# Mutations in a nanobody against Autophagy-related protein 8C-like

The surface that this nanobody covered on Autophagy-related protein 8C-like was an exposed strand with a hydrophobic pocket on either side, bordered by helices and rimmed with lysines and arginines. Every structure and outcome described here was computed, and none was measured.

Target sequence: MAKSSFKLEHPLERRQAEAARIREKYPDRIPVIVEKAERSDIPDIDKKKYLVPADLTVGQFVYVVRKRIKLSAEKAIFIFVKNILPPTAAMMSAIYEEHKDEDGFLYMTYSGENTFGSF

Starting nanobody: QVQLVESGGGLVQAGGSLRLSCAASGSTFDINAYGWYRQAPGKQRELVAAIIFETITEYADSVKGRFTISRGNAKNTVYLQMNSLSVEDTAVYYCAASHDAVYSWWDPEEEVDYWGQGTQVTVSS

Folding the sequences together gives this model.
């Protein structure tokens, strides 16, 4: 069960209200929830909630997450949306429009392993 | 460490223009975002403009179409061109730099790693 801990801790109505408020205040940014995949030995991230520039690529966002978790240069990181590894050249705005949750957030999971095997 | 030094502030008539500069020095190779913030008396400091990964720009609604953020050719200078100034633009303007290109929505200033000391812009009617 790949349920988000953010979704488990917060009722849908409150998540929807928060996403709507954030989208109104920051219309040029993408509200993203970033969480670590279970059983990954990759470092934890302290903050889950990000406002990401719409024109940022997936690859640039992977770089940002790598820096925030202070990942060693030799370790791999993979960032998934709905268990799919998105193309690194894709715009975050495009990923958001295709994969945003019903609550208005984009959910992404990072892992040190490509455990899903799908692209 | 990174040091940021602002210049170009001053007194200007409404409708006029100013160009602010921010010289960055030190270990700047992994700075991914530069920005300008401003704080008017009695108000919270607010983001005015940001330039992210050298090419992605963002602006506060109140300055869109009037202000332009840019980088110098040497990449160690950040500019804010301010046109069509009004009294509401009076504030201390701060240069900011961050290792990250993103921020949390509850406290955008939390993601700023380095601040300049600020430069005063005063717009008279």
């Amino acid at each position: 069960m790949a349920k988000s801990s953010f979704k488990l801790e917060h009722p849908l109505e409150r998540r929807q209200a928060e996403a709507a408020r954030i989208r109104e205040k920051y219309p040029d940014r993408i509200p993203v929830i970033v969480e670590k995949a279970e059983r990954s030995d990759i470092p934890d991230i302290d903050k889950k909630k990000y406002l990401v520039p719409a024109d940022l690529t997936v690859g640039q966002f992977v770089y940002v997450v790598r820096k925030r978790i202070k990942l060693s240069a030799e370790k791999a990181i993979f960032i998934f949306v709905k268990n799919i590894l998105p193309p690194t050249a894709a715009m975050m705005s495009a990923i958001y429009e295709e994969h945003k949750d019903e609550d208005g957030f984009l959910y992404m999971t990072y892992s040190g392993e490509n455990t899903f095997g799908s692209f | 460490q990174v040091q940021l030094v602002e210049s170009g502030g001053g007194l200007v008539q409404a409708g006029g223009s100013l160009r602010l500069s921010c010289a960055a020095s030190g270990s700047t190779f992994d700075i991914n975002a530069y920005g300008w913030y401003r704080q008017a008396p009695g108000k919270q400091r607010e983001l005015v403009a940001a330039i992210i990964f050298e090419t992605i720009t963002e602006y506060a609604d109140s300055v869109k179409g009037r202000f332009t953020i840019s980088r110098g050719n040497a990449k160690n200078t950040v500019y804010l061109q301010m046109n069509s100034l009004s009294v509401e633009d009076t504030a201390v303007y701060y240069c900011a730099a961050s290792h990250d290109a993103v921020y949390s929505w509850w406290d955008p200033e939390e993601e700023v790693d380095y601040w300049g000391q600020g430069t005063q812009v005063t717009v008279s009617s």

Residues are numbered sequentially along each chain, not by an antibody scheme. In the starting model, the binder's CDR3 ran along the strand, with Tyr103 pairing its backbone with target Leu51. Binder Val102 sat in the pocket around target Phe61, and binder Trp105 in the one around target Ile22. CDR2 covered target Pro53 and Leu56, while CDR1 approached target Lys67.

1. Valine 102 to phenylalanine enlarged the CDR3 residue nestled among target Tyr50, Val52, Phe61 and Val64. The mutation was predicted to be harmful and was dropped. The ring kept those neighbours and added target Pro53 and Leu56, but binder Tyr103 stopped packing against target Leu51. The extra bulk probably disturbed how the loop lay along the strand.

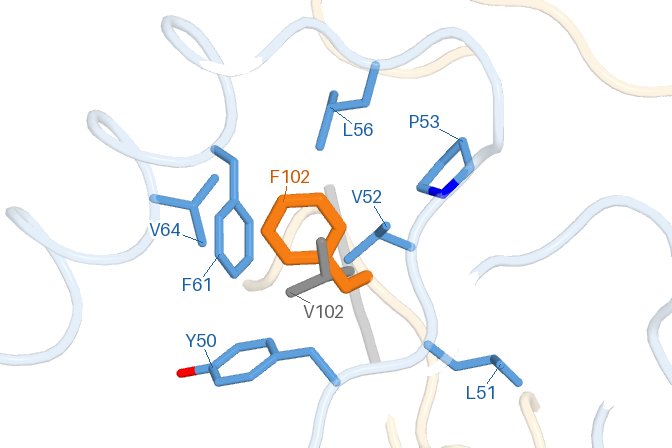
Valine 102 to phenylalanine, with the old side chain gray, the new one orange and target residues, including Tyr50, Val52 and Phe61, blue. Throughout, dashed lines are the polar contacts of just the one model drawn; the text goes by what most predictions agree on, which may be fewer bonds.

2. Aspartate 100 to tyrosine replaced a CDR3 residue that formed a salt bridge with target Arg68. The change was predicted to be harmless but no improvement, so the starting design stayed. The tyrosine lay against target Lys67 and Arg68, binder Asp30 gained a salt bridge to that lysine, and binder Tyr103 lost its packing on target Leu51. Gains and losses apparently cancelled.

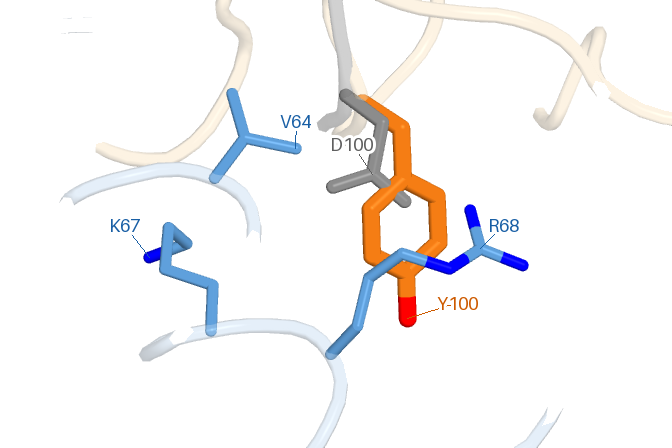
Aspartate 100 to tyrosine, beside target Val64, Lys67 and Arg68.

3. Asparagine 32 to aspartate altered a CDR1 residue that only grazed target Tyr63 and Lys67. This mutant was superior by the score and became the best design so far. Binder Asp32 and Asp30 both formed salt bridges with target Lys67, suggesting a benefit from adding complementary charge without bulk. In this design's model, binder Trp106 also occupied the pocket around target Ile22, with binder Trp105 lying along the strand.

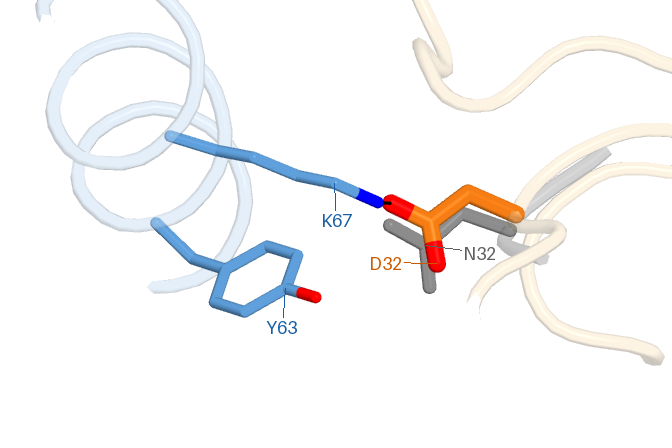
Asparagine 32 to aspartate, with target Tyr63 and Lys67.

4. Tyrosine 103 to phenylalanine, tryptophan 106 to isoleucine and proline 108 to lysine came together in CDR3. The tyrosine had hydrogen-bonded to target Arg29 and Leu51, the tryptophan had filled its pocket, and the proline had rested on target Tyr26. By the model, the mutant was less likely to bind, and it was discarded. Binder Phe103 merely brushed target Arg29, Ile106 lay on target Tyr26, and Lys108 approached the like charge of target Lys47. Lost anchoring and repulsion could both have contributed.

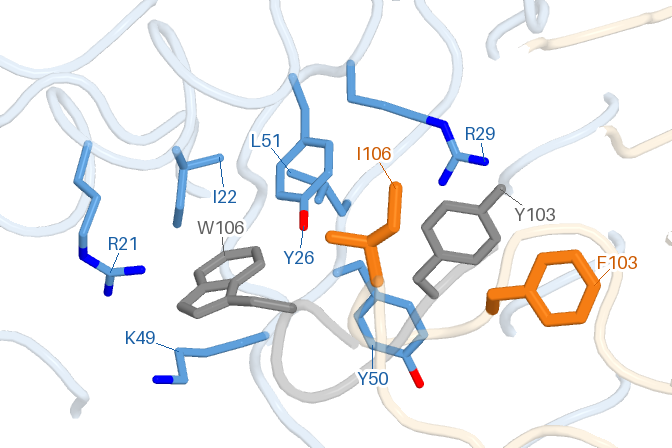
Tryptophan 106 to isoleucine and tyrosine 103 to phenylalanine, near target Ile22, Tyr26, Arg29 and Leu51.

5. Isoleucine 56 to histidine changed a CDR2 residue lying against target Asp55 and Leu56. The result was inferior by the score and was not kept. Histidine hydrogen-bonded to target Asp55 but left Leu56, and binder Glu58 and Ser104 lost their packing on target Arg29 and Tyr50, respectively. A polar contact seemed a poor exchange for the hydrophobic one.

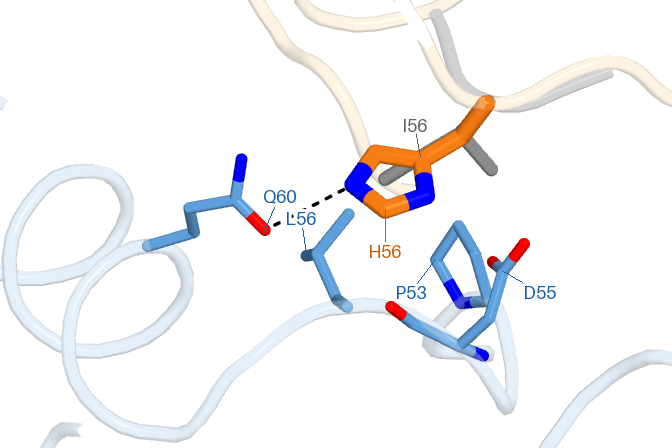
Isoleucine 56 to histidine, beside target Pro53, Asp55 and Leu56.

6. Isoleucine 52 to valine in CDR2 accompanied valine 102 to tyrosine and glutamate 111 to aspartate in CDR3. The isoleucine had skimmed target Arg29 and Pro53, Val102 had occupied its pocket, and the glutamate had paired with target Arg68. The combination was predicted to be very damaging and was dropped. Binder Val52 made no lasting contact, Tyr102 lost target Val52 and Phe61, and Asp111 switched to target Lys47. Binder Tyr103 also let go of target Arg29. A ring at 102 again looked too large, although its effect was not isolated.

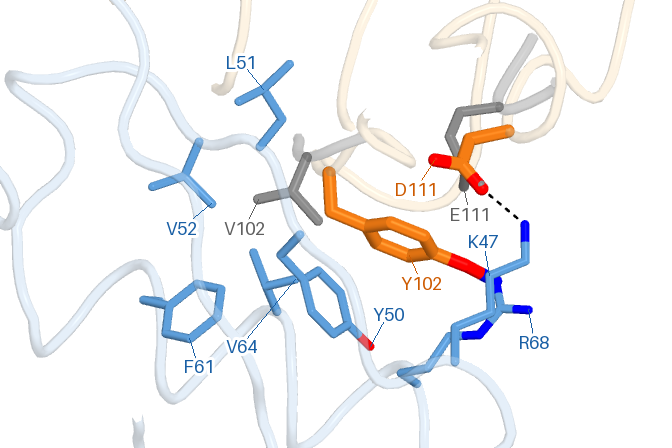
Valine 102 to tyrosine and glutamate 111 to aspartate, with target Lys47, Tyr50, Phe61 and Arg68.

7. Glutamate 58 to leucine, alanine 101 to tryptophan and tryptophan 106 to isoleucine replaced, respectively, a CDR2 salt bridge to target Arg29, a light CDR3 contact near target Pro53, and the occupant of the target's Ile22 pocket. The mutant was far inferior by the score and was set aside. The binder shifted: Leu58 met target Pro53, neither Trp101 nor Ile106 held a contact, and Trp105 took over the pocket. Binder Val102 lost most of its neighbours, which may explain much of the cost.

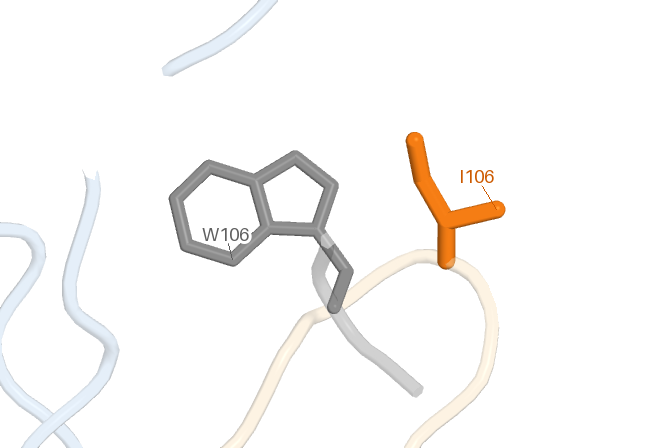
Tryptophan 106 to isoleucine, with the old binder laid onto the new pose and no target residue near enough to draw.

8. Aspartate 32 to phenylalanine, valine 102 to arginine and tryptophan 105 to proline were combined. The aspartate had paired with target Lys67, the valine had sat against target Phe61, and the tryptophan had made a backbone hydrogen bond with target Lys49. This mutant was much less likely to bind, by the model, and was dropped. It could not be placed reliably on the target. Losing a salt bridge, burying a charge and removing a backbone amide hydrogen were all plausible causes.

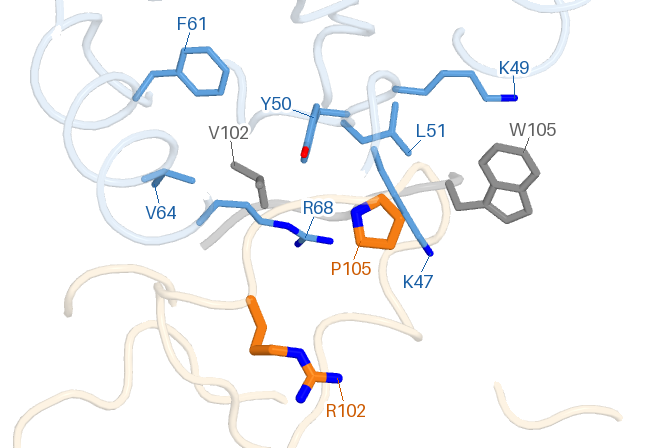
Valine 102 to arginine and tryptophan 105 to proline, laid onto the earlier pose near target Lys49, Tyr50 and Phe61.

9. Phenylalanine 53 to arginine replaced the CDR2 ring that rested on target Leu56, Gln60, Tyr63 and Val64. This single mutation was predicted to be severely harmful and was rejected. No convincing arrangement of the complex emerged. The largely hydrophobic patch probably needed a nonpolar partner, and a positive charge would have suited its basic surroundings poorly.

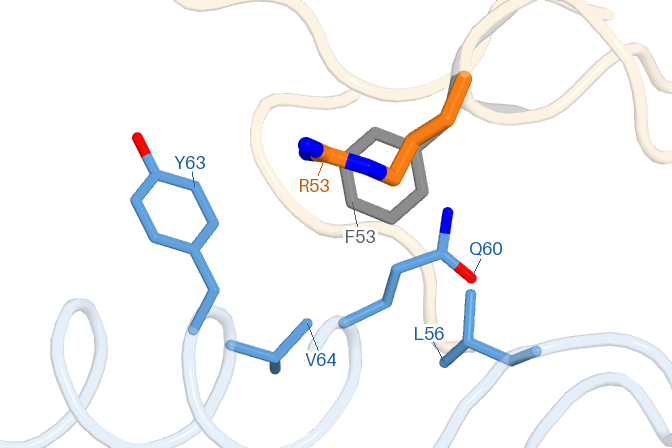
Phenylalanine 53 to arginine, with target Leu56, Gln60, Tyr63 and Val64.

10. Aspartate 32 to tryptophan and glutamate 58 to tyrosine put aromatic rings in place of the acids paired with target Lys67 and Arg29. By the score this mutant was far inferior, leaving mutant 3 the best design so far. Its position on the target was uncertain. The lost charge pairs, the added bulk or both may have been responsible.

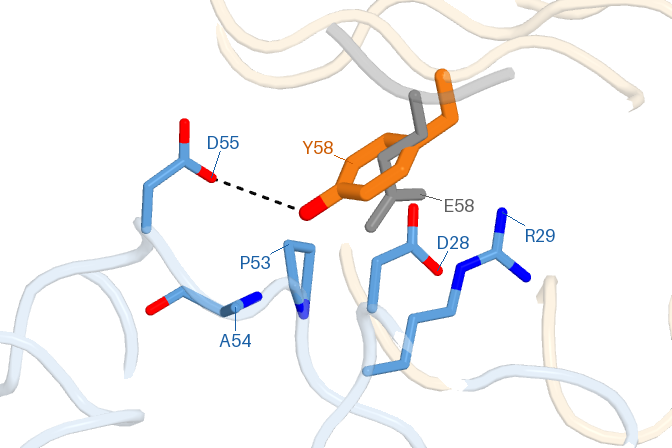
Glutamate 58 to tyrosine, near target Asp28, Arg29 and Pro53.

11. Aspartate 100 to threonine and tryptophan 105 to phenylalanine changed CDR3, where the aspartate had paired with target Arg68 and the tryptophan had leaned on target Lys47. The pair was predicted to be advantageous, and both were carried forward. Thr100 only lightly touched target Val64 and Arg68, while binder Phe105 retained the packing and the backbone bond to target Lys49. Binder Phe53 lost target Val64. These contacts did not explain the gain.

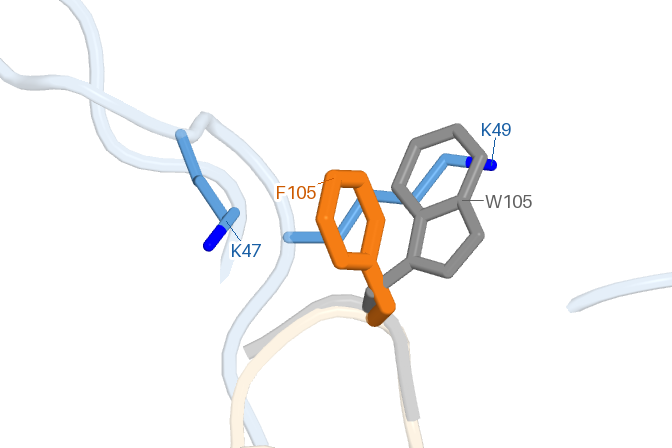
Tryptophan 105 to phenylalanine, beside target Lys47 and Lys49.

12. Tyrosine 103 to leucine and phenylalanine 105 to leucine removed CDR3 rings, the first lying on target Arg29 and Leu51, the second on target Lys47. The change was predicted to be damaging and was not retained. Both backbone bonds to the strand survived, and Leu105 packed against target Lys49. However, the hydrogen bond to target Arg29 disappeared, and binder Trp106 lost target Pro31, Ile33 and Tyr50. One or both rings may have helped seat the loop.

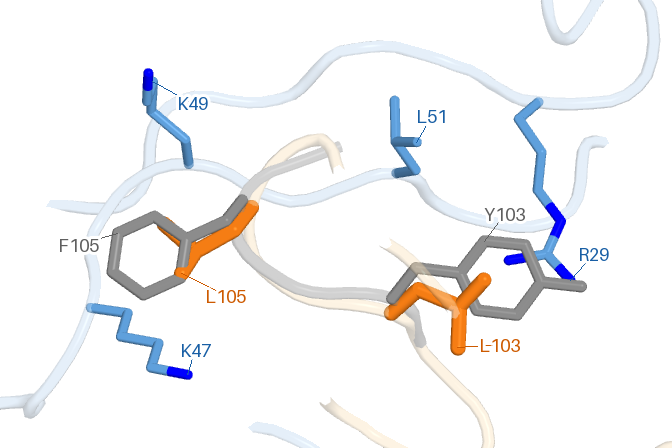
Tyrosine 103 to leucine and phenylalanine 105 to leucine, with target Arg29, Lys47, Lys49 and Leu51.

13. Glutamate 111 to aspartate, now alone, shortened the CDR3 acid paired with target Arg68. It was predicted to be tolerated, without benefit, and glutamate stayed. The salt bridge persisted, while binder Phe53 regained target Val64 and Trp106 lost target Pro31 and Ile33. Length seemed to matter little here, pointing toward the other mutations as the trouble in mutant 6.

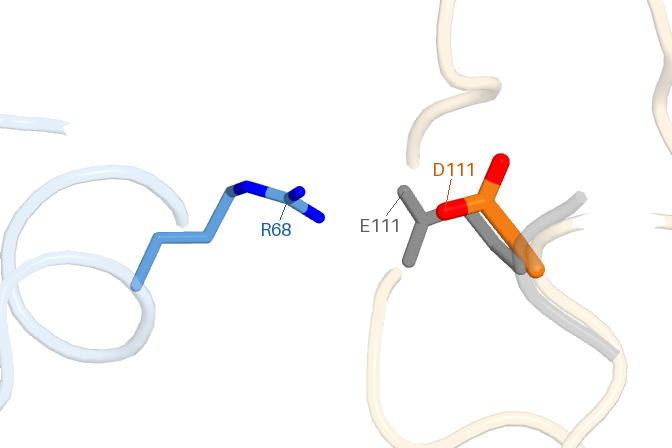
Glutamate 111 to aspartate, beside target Arg68.

14. Isoleucine 56 to histidine and glutamate 58 to tryptophan altered CDR2, where the isoleucine had covered target Asp55 and Leu56 and the glutamate had paired with target Arg29. By the model, the mutant was far less likely to bind, and it was discarded. No dependable placement was found. Histidine alone had cost less in an earlier design, so replacing Glu58 probably added to the harm.

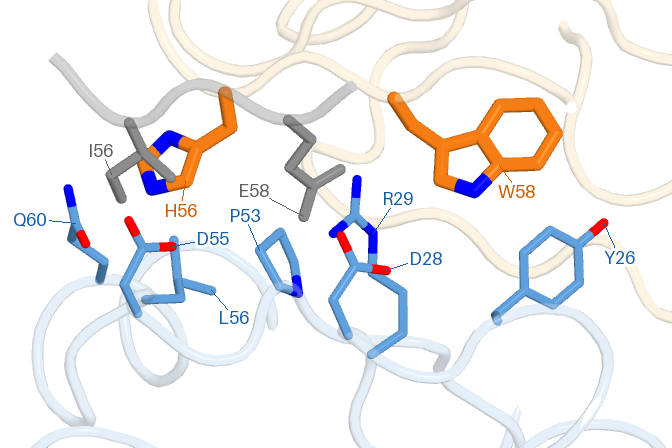
Isoleucine 56 to histidine and glutamate 58 to tryptophan, near target Arg29, Asp55 and Leu56.

15. Phenylalanine 29 to serine in CDR1 joined serine 104 to threonine and tryptophan 106 to glycine in CDR3. The phenylalanine had made no stable target contact, the serine had touched target Tyr50, and the tryptophan had filled the target's Ile22 pocket and hydrogen-bonded to its Glu18. The set was predicted to be helpful and gave the new best design so far. Binder Ser29 and Gly106 held no contacts, while Thr104 touched target Lys47 and Tyr50. Binder Phe105 gave up its backbone bond and entered the pocket, and Glu110 lost its salt bridge to target Lys47. The ring's move probably compensated for the missing tryptophan, though no single mutation could be credited.

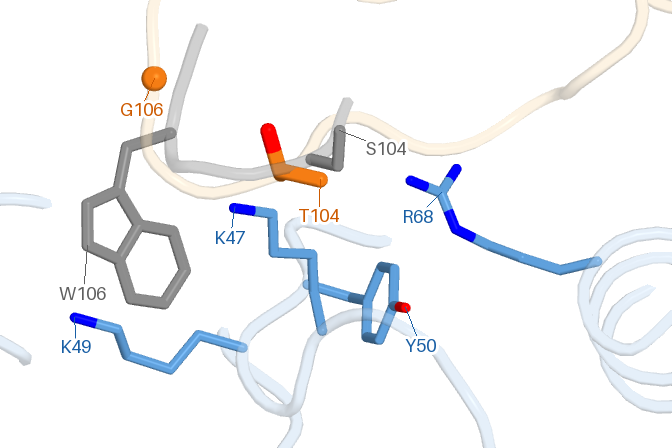
Tryptophan 106 to glycine and serine 104 to threonine, with the old binder laid onto the new pose near target Lys47, Lys49 and Tyr50.

16. Isoleucine 56 to lysine, threonine 104 to tyrosine and glutamate 111 to glutamine changed residues that had contacted, in turn, target Asp55 and Leu56, Lys47 and Tyr50, and Arg68. The mutations were predicted to be highly damaging and were not kept. The model offered no trustworthy complex. Adding a positive charge and removing a negative one probably disfavored this basic surface, and the tyrosine may have crowded the strand.

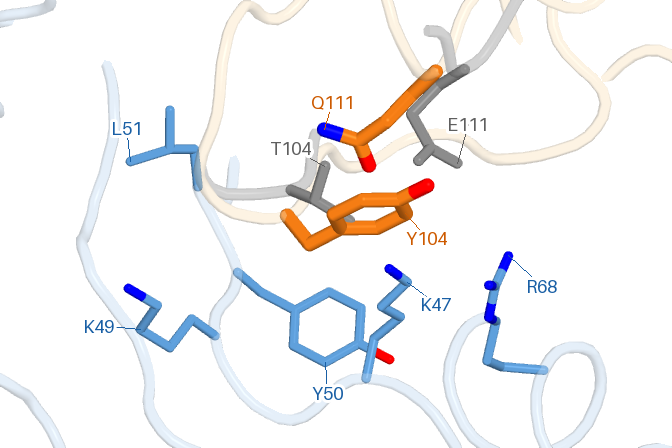
Threonine 104 to tyrosine and glutamate 111 to glutamine, with target Lys47, Tyr50 and Arg68.

Mutant 15 was the best design overall, far superior to the start by the score and with a confidently predicted interface. It carried the new residues Ser29, Asp32, Thr100, Thr104, Phe105 and Gly106.

Final nanobody: QVQLVESGGGLVQAGGSLRLSCAASGSTSDIDAYGWYRQAPGKQRELVAAIIFETITEYADSVKGRFTISRGNAKNTVYLQMNSLSVEDTAVYYCAASHTAVYTFGDPEEEVDYWGQGTQVTVSS

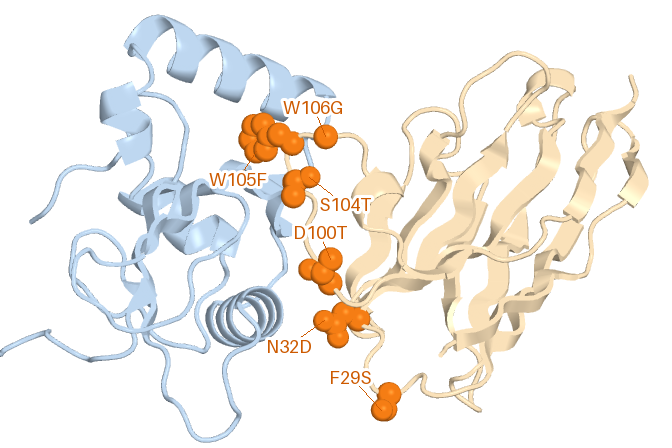
The final complex, with the target pale blue, the binder pale orange and side chains that differ from the start as orange spheres.

The predictions favored a binder that filled both pockets and paired with the strand between them. That meant a compact valine at 102, a tyrosine at 103 bonded to target Leu51 and Arg29, and an aromatic ring in the target's Ile22 pocket, supplied from either 105 or 106. In CDR2 they favored hydrophobic Phe53 and Ile56 over target Leu56. Around the rim they favored acids: Asp30 and Asp32 for target Lys67, Glu58 for target Arg29, and either acid at 111 for target Arg68, while the one at 100 was dispensable. Single mutations argued against a large ring at 102, arginine at 53 and histidine at 56. Combined mutations argued, less directly, against trading the acids at 32 and 58 for hydrophobic residues, or bringing more positive charge to this already basic face.